The surface of bacterial methionine--tRNA ligase covered by this nanobody was made of several loops and short stretches of strand, mixing charged side chains, hydrophobic patches and exposed backbone.

Target sequence: MSEAGKTEPVVPHPPTPPAAPAQAAQATIEDFQRLAFRVGIITAAADHPNADRLLVLTVDIGEGQPRQVVAGIRGSYEAASLVGKHVVVVANLKPAMLRGVESQGMVLAASDGTSLVLVSPEKPVPAGRPVK

Starting nanobody: QVKLEESGGGSVQAGGSLRLSCAASGHISIYNEMGWFRQVPGKEREGVARIMTINGGTWYADSVRDRFTISQDNAKNTVYLQMNSLKLEDTAIYYCTLETLETSPSGGPYRVWGQGTQVTVSS

The two are predicted to dock like this:
């Protein structure tokens, strides 16, 4: 049995219940500041044409043109129920193509182990305002 | 090139519990869904539970809702299926699966299957 030097891990995840998302080691304030969180308002939503767990959202984040965001919340929300909802958007993620549809951000949701619940400002906040 | 390693199956009396594990290795897109399908011999595979690993969103078949819980350990690319209050009708081969949601220009398979794990519930 030999022990190498410590090239540390890693990304120890905290010991959490299976329902909680495990994250990497502690983040720095600089890590947090790399993300741009914005209030968004969903102006349209539709089922994803090629994936049964995804919705395609049109989200106003105060940029003059809405964003298209693909979100894995189908089944917890019906598309029609989402119009007008306020959400928190991670606005500076690299775009990704998800089953043929481009996603230009990510909406935040919390999981209770059976359903997803969108994260939203507690009181009205205009689209595009920063979330810190 | 994704490989799935399954474990945790076996036999149990009705009302008992089992926990299945599935660890994924290889090049894994962060935009994926993992979960289980099950198959009774002579029938088609049916979905049991799935989790979208990036946001933790889950889906359950109606027949297992409230009895089964899917969860994940993202650091290990591993998902777990806690199966409680097992019934005779839960007897099946359980197949772990990983579905890649990110579009691949090279066109490889979007879904990978494990070898299958037998779960047997007896009275």
């Amino acid at each position: 049995m030999s022990e190498a030097g410590k090239t540390e891990p890693v990304v120890p995840h905290p010991p959490t219940p299976p329902a909680a998302p495990a994250q990497a080691a502690q983040a720095t304030i600089e890590d947090f500041q790399r993300l741009a969180f914005r209030v968004g308002i969903i102006t349209a939503a539709a089922d994803h044409p090629n994936a049964d767990r995804l919705l395609v959202l049109t989200v106003d984040i105060g940029e003059g043109q809405p964003r298209q965001v693909v979100a894995g919340i189908r089944g917890s929300y019906e598309a029609a129920s989402l119009v007008g909802k306020h959400v928190v958007v991670v606005a500076n993620l690299k775009p990704a193509m998800l089953r043929g549809v481009e996603s230009q951000g990510m909406v935040l949701a919390a999981s209770d182990g059976t359903s997803l619940v969108l994260v939203s400002p507690e009181k009205p906040v205009p689209a595009g305002r920063p979330v810190k | 090139q994704v490989k799935l390693e399954e474990s945790g199956g076996g036999s149990v009396q009705a009302g008992g519990s089992l926990r299945l594990s599935c660890a994924a290795s290889g090049h894994i897109s962060i935009y994926n869904e993992m979960g289980w399908f099950r198959q009774v011999p002579g029938k088609e595979r049916e979905g049991v539970a799935r989790i979208m690993t990036i946001n933790g969103g889950t889906w359950y078949a109606d027949s297992v809702r409230d009895r089964f819980t899917i969860s994940q350990d993202n650091a290990k690319n591993t998902v777990y299926l806690q199966m409680n209050s097992l019934k005779l009708e839960d007897t099946a081969i359980y197949y772990c699966t990983l579905e890649t949601l990110e579009t691949s220009p090279s066109g490889g398979p979007y879904r990978v299957w494990g070898q299958g794990t037998q779960v047997t519930v007896s009275s």

Residues are numbered sequentially along each chain, not by an antibody scheme. All structures and outcomes here were predicted rather than measured, and real binding may differ.

At the outset, the binder's CDR1 and CDR2 loops faced target D52, R53, L54 and G72, while CDR3 ran alongside target M97 to G100. Each trial was compared with the parent sequence, the best design up to that point.

## Trial 1: Y31->E + G56->L

After Y31->E + G56->L, the predicted interface was far less stable. Binder Y31 had rested against target A96 and L98, while G56 only grazed target S111 and L116. The variant could not be placed with confidence, so its contacts were unknown. A charge on a hydrophobic patch or added bulk in CDR2 could each have been responsible.

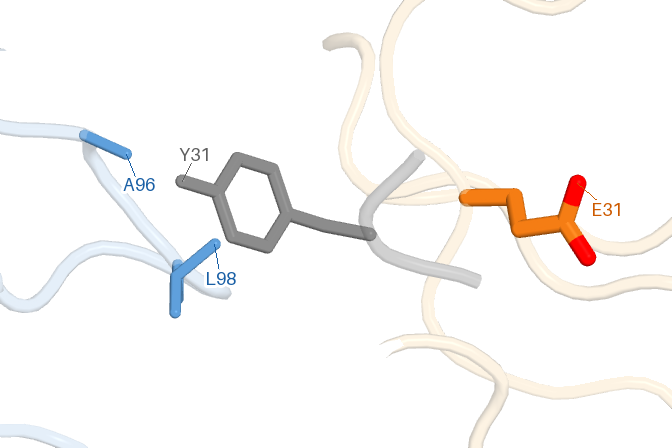
Y31->E is overlaid on the parent's pose near target A96 and L98, with the old side chain gray, the new one orange and target residues blue. Dashes in these pictures mark polar contacts in a single prediction; the description keeps to bonds found in a majority of the models.

## Trial 2: T53->S

Predicted affinity improved with T53->S. Neither threonine nor serine at this CDR2 position touched the target consistently, so the contacts did not explain the gain. The swap entered the parent sequence.

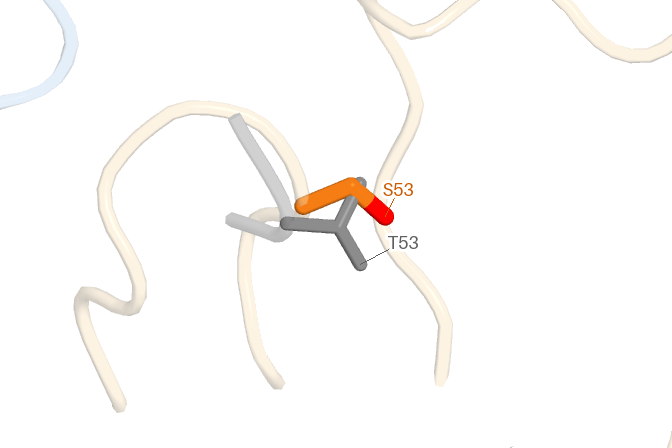
T53->S is shown with no target residue close enough to draw.

## Trial 3: T58->Q

T58->Q was modelled as a weaker binder than its parent. The threonine in CDR2 had brushed target R53 and T114, and glutamine brushed G113 and T114 instead. The longer side chain found no firm partner, though such faint contacts said little about the loss.

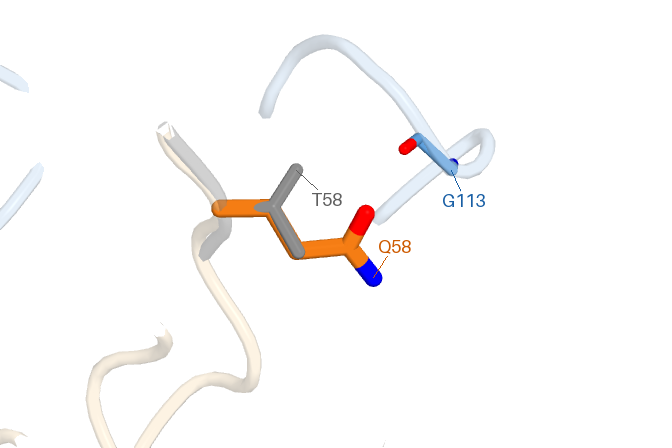
T58->Q is shown near target G113, with the parent overlaid on the new pose.

## Trial 4: M52->L + T103->E

With M52->L + T103->E, binding was expected to go up. In CDR2, leucine kept methionine's packing against target R53 and G72 but gave up L54. In CDR3, glutamate preserved the packing and backbone pairing with target M97 and the hydrogen bond to the backbone of G100, losing the one to the backbone of R99. The pose shifted, and binder R50 stopped packing against target R53.

Leucine's lower flexibility or glutamate's charge near target R99 might have helped, but neither swap was tested alone. Both were carried forward.

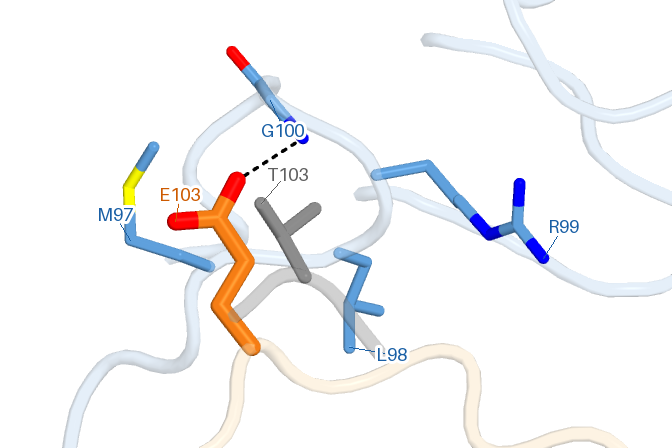
T103->E is shown with target M97, L98, R99 and G100.

## Trial 5: T58->A

The modelled interface was about as stable after T58->A as before. The backbone of binder T58 now hydrogen-bonded to target R53 in the parent, whereas alanine made only glancing contact. The position seemed to tolerate a smaller side chain better than the longer glutamine. Threonine was retained.

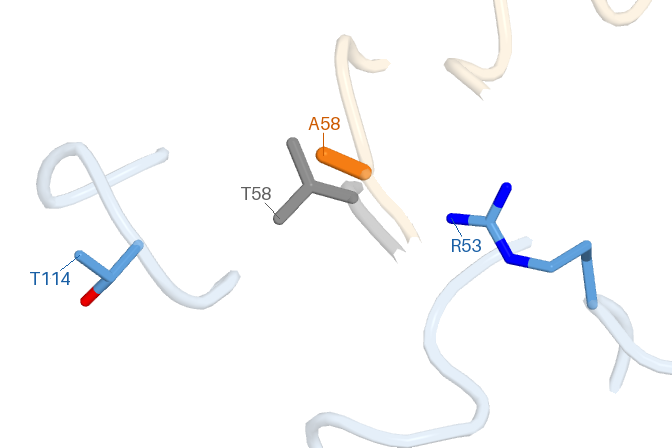
T58->A is shown with target R53 and T114.

## Trial 6: T100->N

T100->N improved the computed affinity. The CDR3 threonine had only skimmed target R99, and asparagine had no consistent target contact. However, the pose moved and binder R50 regained its packing against target R53, suggesting an indirect benefit through how the binder sat. The swap joined the parent sequence.

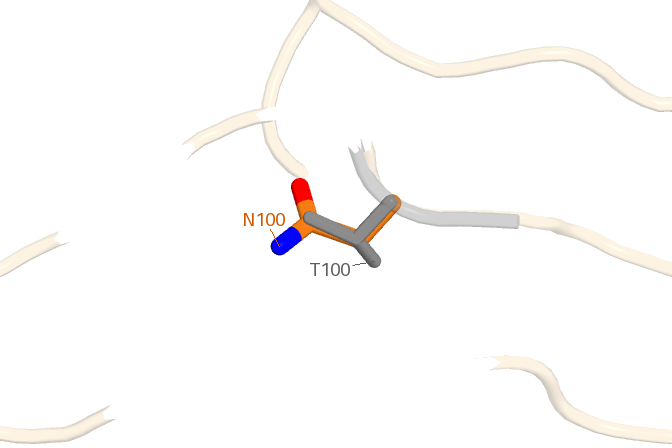
T100->N is shown with no target residue near enough to appear.

## Trial 7: L52->W

Against the parent sequence, L52->W was predicted to be much weaker. Binder L52 had lain against target R53 and G72; tryptophan, in a shifted pose, met L54 and G72. The large, rigid ring probably could not fit beside the arginine as leucine had.

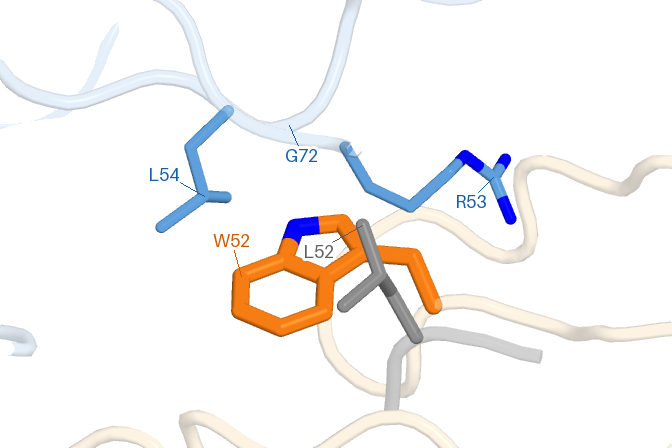
L52->W is shown with target R53, L54 and G72.

## Trial 8: R50->E

With R50->E, predicted binding fell sharply. Binder R50 had formed a salt bridge with target D52 and packed against R53 despite their like charges. Glutamate paired with target R53 instead, but the pose shifted and the backbones of binder G57 and T58 lost their hydrogen bonds to that arginine. The new salt bridge apparently could not repay these losses, and an acid near target D52 may have added repulsion.

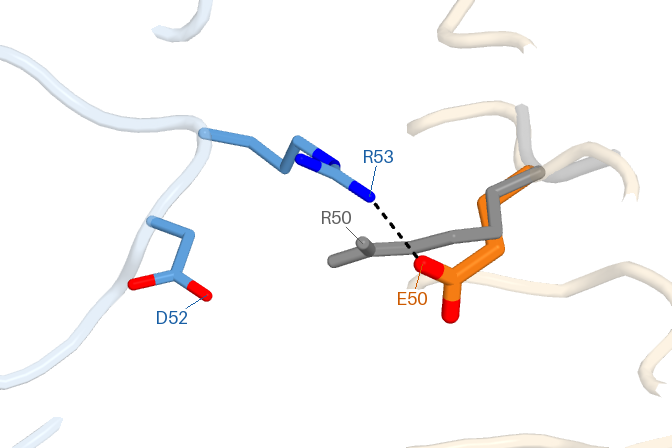
R50->E is shown with target D52 and R53.

## Trial 9: G107->V

G107->V left the predicted interface about as stable as before. The pose moved, but neither residue at this CDR3 position made lasting target contact, which plausibly left room for valine. The swap was not kept.

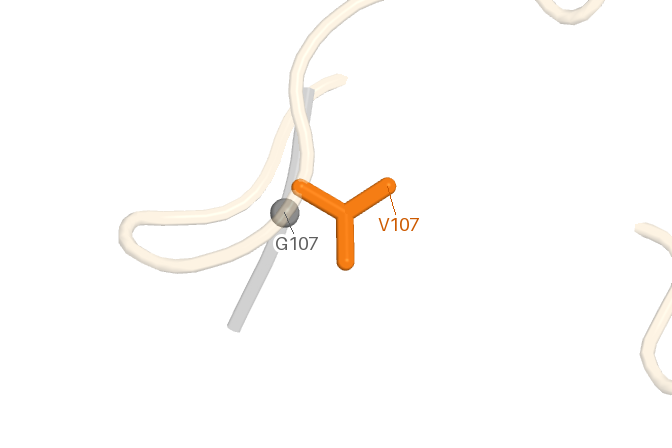
G107->V is shown with no target residue within drawing range.

## Trial 10: E33->D

Expected affinity was essentially unaltered by E33->D. The shorter acid in CDR1 kept both the salt bridge and the packing with target R53. In the shifted pose it lay near the like charge of target D52, and binder T58 lost its backbone hydrogen bond to R53. Preserving the charge pair seemed sufficient, although the parent kept glutamate.

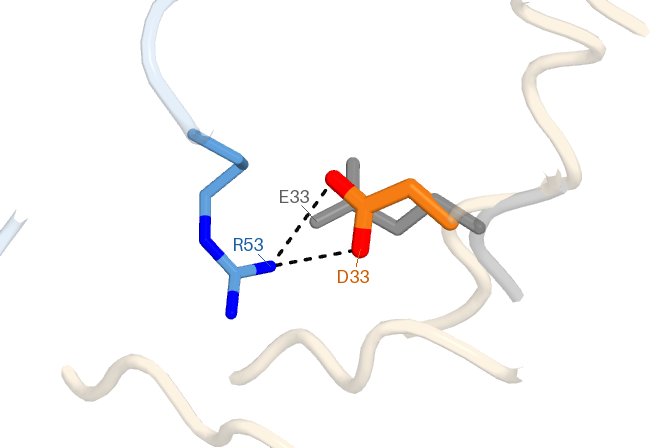
E33->D is shown with target R53.

## Trial 11: G57->E + W59->Q

G57->E + W59->Q came out weaker than the parent in the prediction. Binder E57 kept the backbone hydrogen bond to target R53 and added a salt bridge to it, a hydrogen bond to S76, and packing against G75 and L116. Binder Q59 packed against target R53, as tryptophan had. Yet the pose shifted and binder T58 lost its bond to that arginine. Giving up glycine's flexibility or tryptophan's broad face may have outweighed the added contacts.

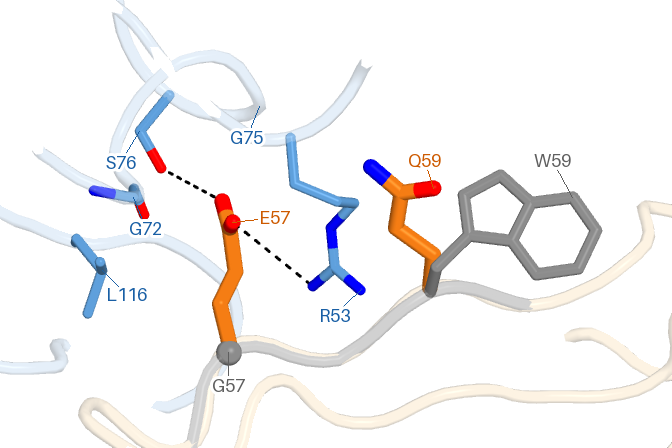
G57->E + W59->Q is shown with target R53, G72, G75, S76 and L116, with the parent overlaid on the new pose.

## Trial 12: Y31->G + L101->T

With Y31->G + L101->T, binding was expected to drop steeply. Binder Y31 had covered target A96 and L98, while L101 packed against target R99 and paired with its backbone. No reliable pose emerged for the variant. Both swaps removed hydrophobic surface, a plausible cause. This failure shared the loss of Y31 with trial 1, but neither trial isolated it.

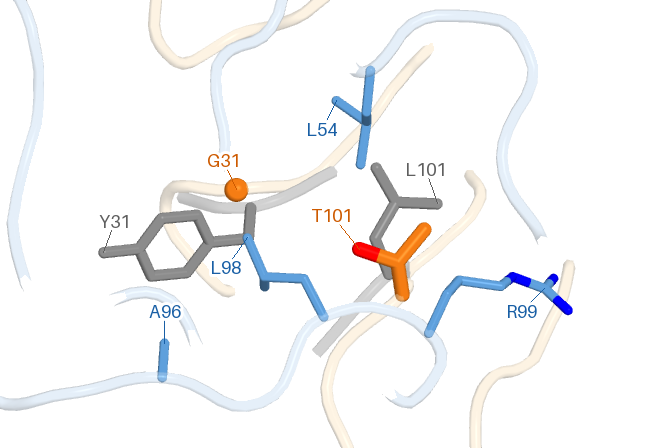
Y31->G + L101->T is overlaid on the parent's pose near target L54, A96, L98 and R99.

## Trial 13: L52->I + P109->V

The computed interface was much less stable after L52->I + P109->V. As the pose shifted, binder I52 kept target G72 but lost R53, while V109 packed against target R99 as proline had. Isoleucine branches closer to the backbone than leucine and may have fitted poorly, though losing proline's rigidity in CDR3 could also have mattered.

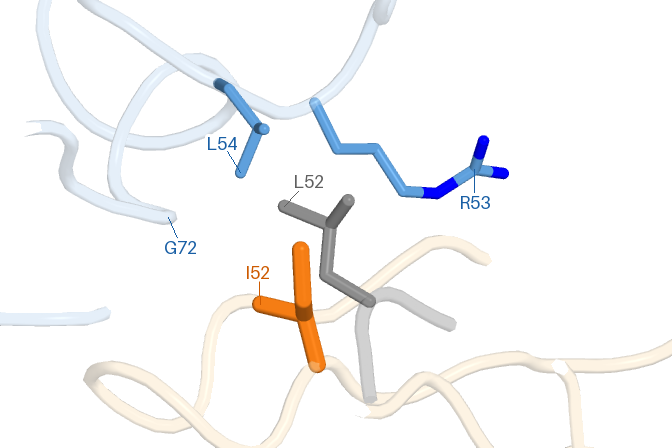
L52->I is shown with target R53, L54 and G72.

## Trial 14: G108->P

Modelled affinity was roughly unchanged by G108->P. Neither residue engaged the target steadily, and this part of CDR3 appeared to accept a stiffer backbone despite a shift in pose. Glycine stayed in the parent.

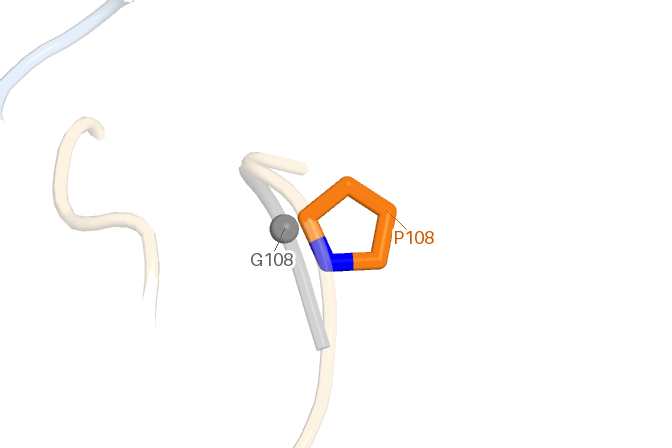
G108->P is shown with no target residue close enough to include.

## Trial 15: R50->G + L52->A

R50->G + L52->A was predicted to bind more weakly than the parent. Neither small residue held the target, so the salt bridge to target D52 and the packing against R53 and G72 disappeared. Target R53 also lost its salt bridge with binder E33 and its bonds to the backbones of G57 and T58.

In the new pose, binder N55 gained packing against target G72 and I73 and a hydrogen bond to the backbone of V107. That may have softened the loss, which was smaller than with R50->E or L52->W alone.

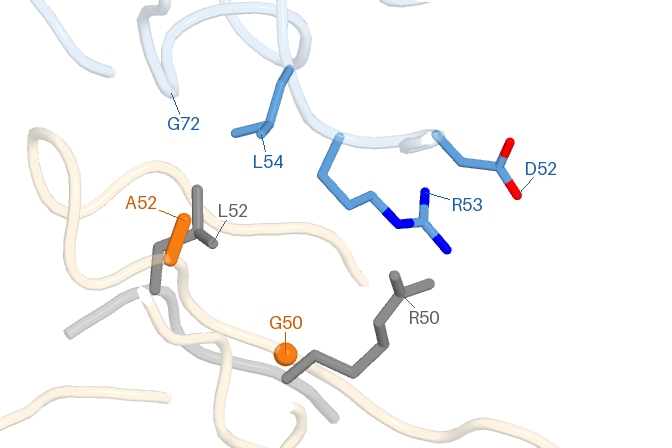
R50->G + L52->A is shown with target D52, R53, L54 and G72.

## Trial 16: E99->H

With E99->H, predicted binding went down heavily. The salt bridge from binder E99 in CDR3 to target R99 became a hydrogen bond from histidine, which is usually neutral. The pose shifted, bringing binder E33 near the like charge of target D52 and ending the packing of binder R50 against target R53. The target's R99 seemed to need a charged partner.

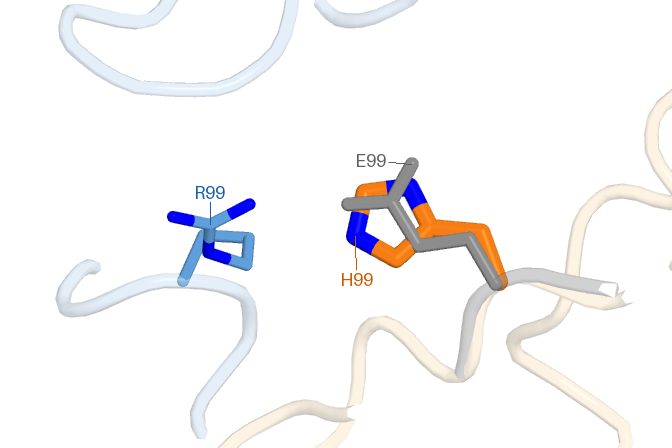
E99->H is shown with target R99.

## What the predictions favored

The best design came from trial 6 and carried M52->L + T53->S + T100->N + T103->E. It was predicted to bind far better than the starting nanobody, with a confidently modelled interface.

Final sequence: QVKLEESGGGSVQAGGSLRLSCAASGHISIYNEMGWFRQVPGKEREGVARILSINGGTWYADSVRDRFTISQDNAKNTVYLQMNSLKLEDTAIYYCTLENLEESPSGGPYRVWGQGTQVTVSS

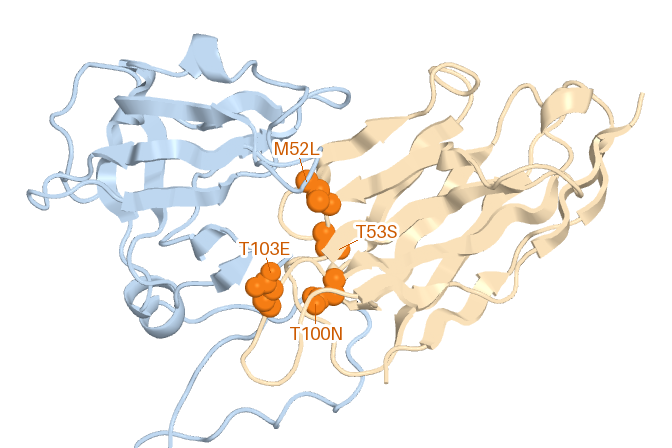
The final complex is shown with the target pale blue, the binder pale orange and the side chains that differ from the start as orange spheres.

The predictions favored a binder built around the target's R53 and R99. Target R53 was best served by an acid at binder 33, a leucine-shaped side chain at 52 and backbone hydrogen bonds from G57 and T58, with W59 alongside and R50 bridging to target D52. Target R99 called for glutamate at binder 99, with L101 and P109 packed against it. Binder Y31 covered target A96 and L98, and E103 paired with the backbone of M97, though neither was tested alone.

Away from direct contact, serine at binder 53 and asparagine at 100 were favored, while 107 and 108 tolerated the swaps tried. The predictions argued against reversing the charge at binder 50, removing it at 99, placing tryptophan at 52 or glutamine at 58, and, less certainly, stripping hydrophobic bulk from 31 and 101. Added contacts were no guarantee of better predicted binding when the existing hold on target R53 was disturbed.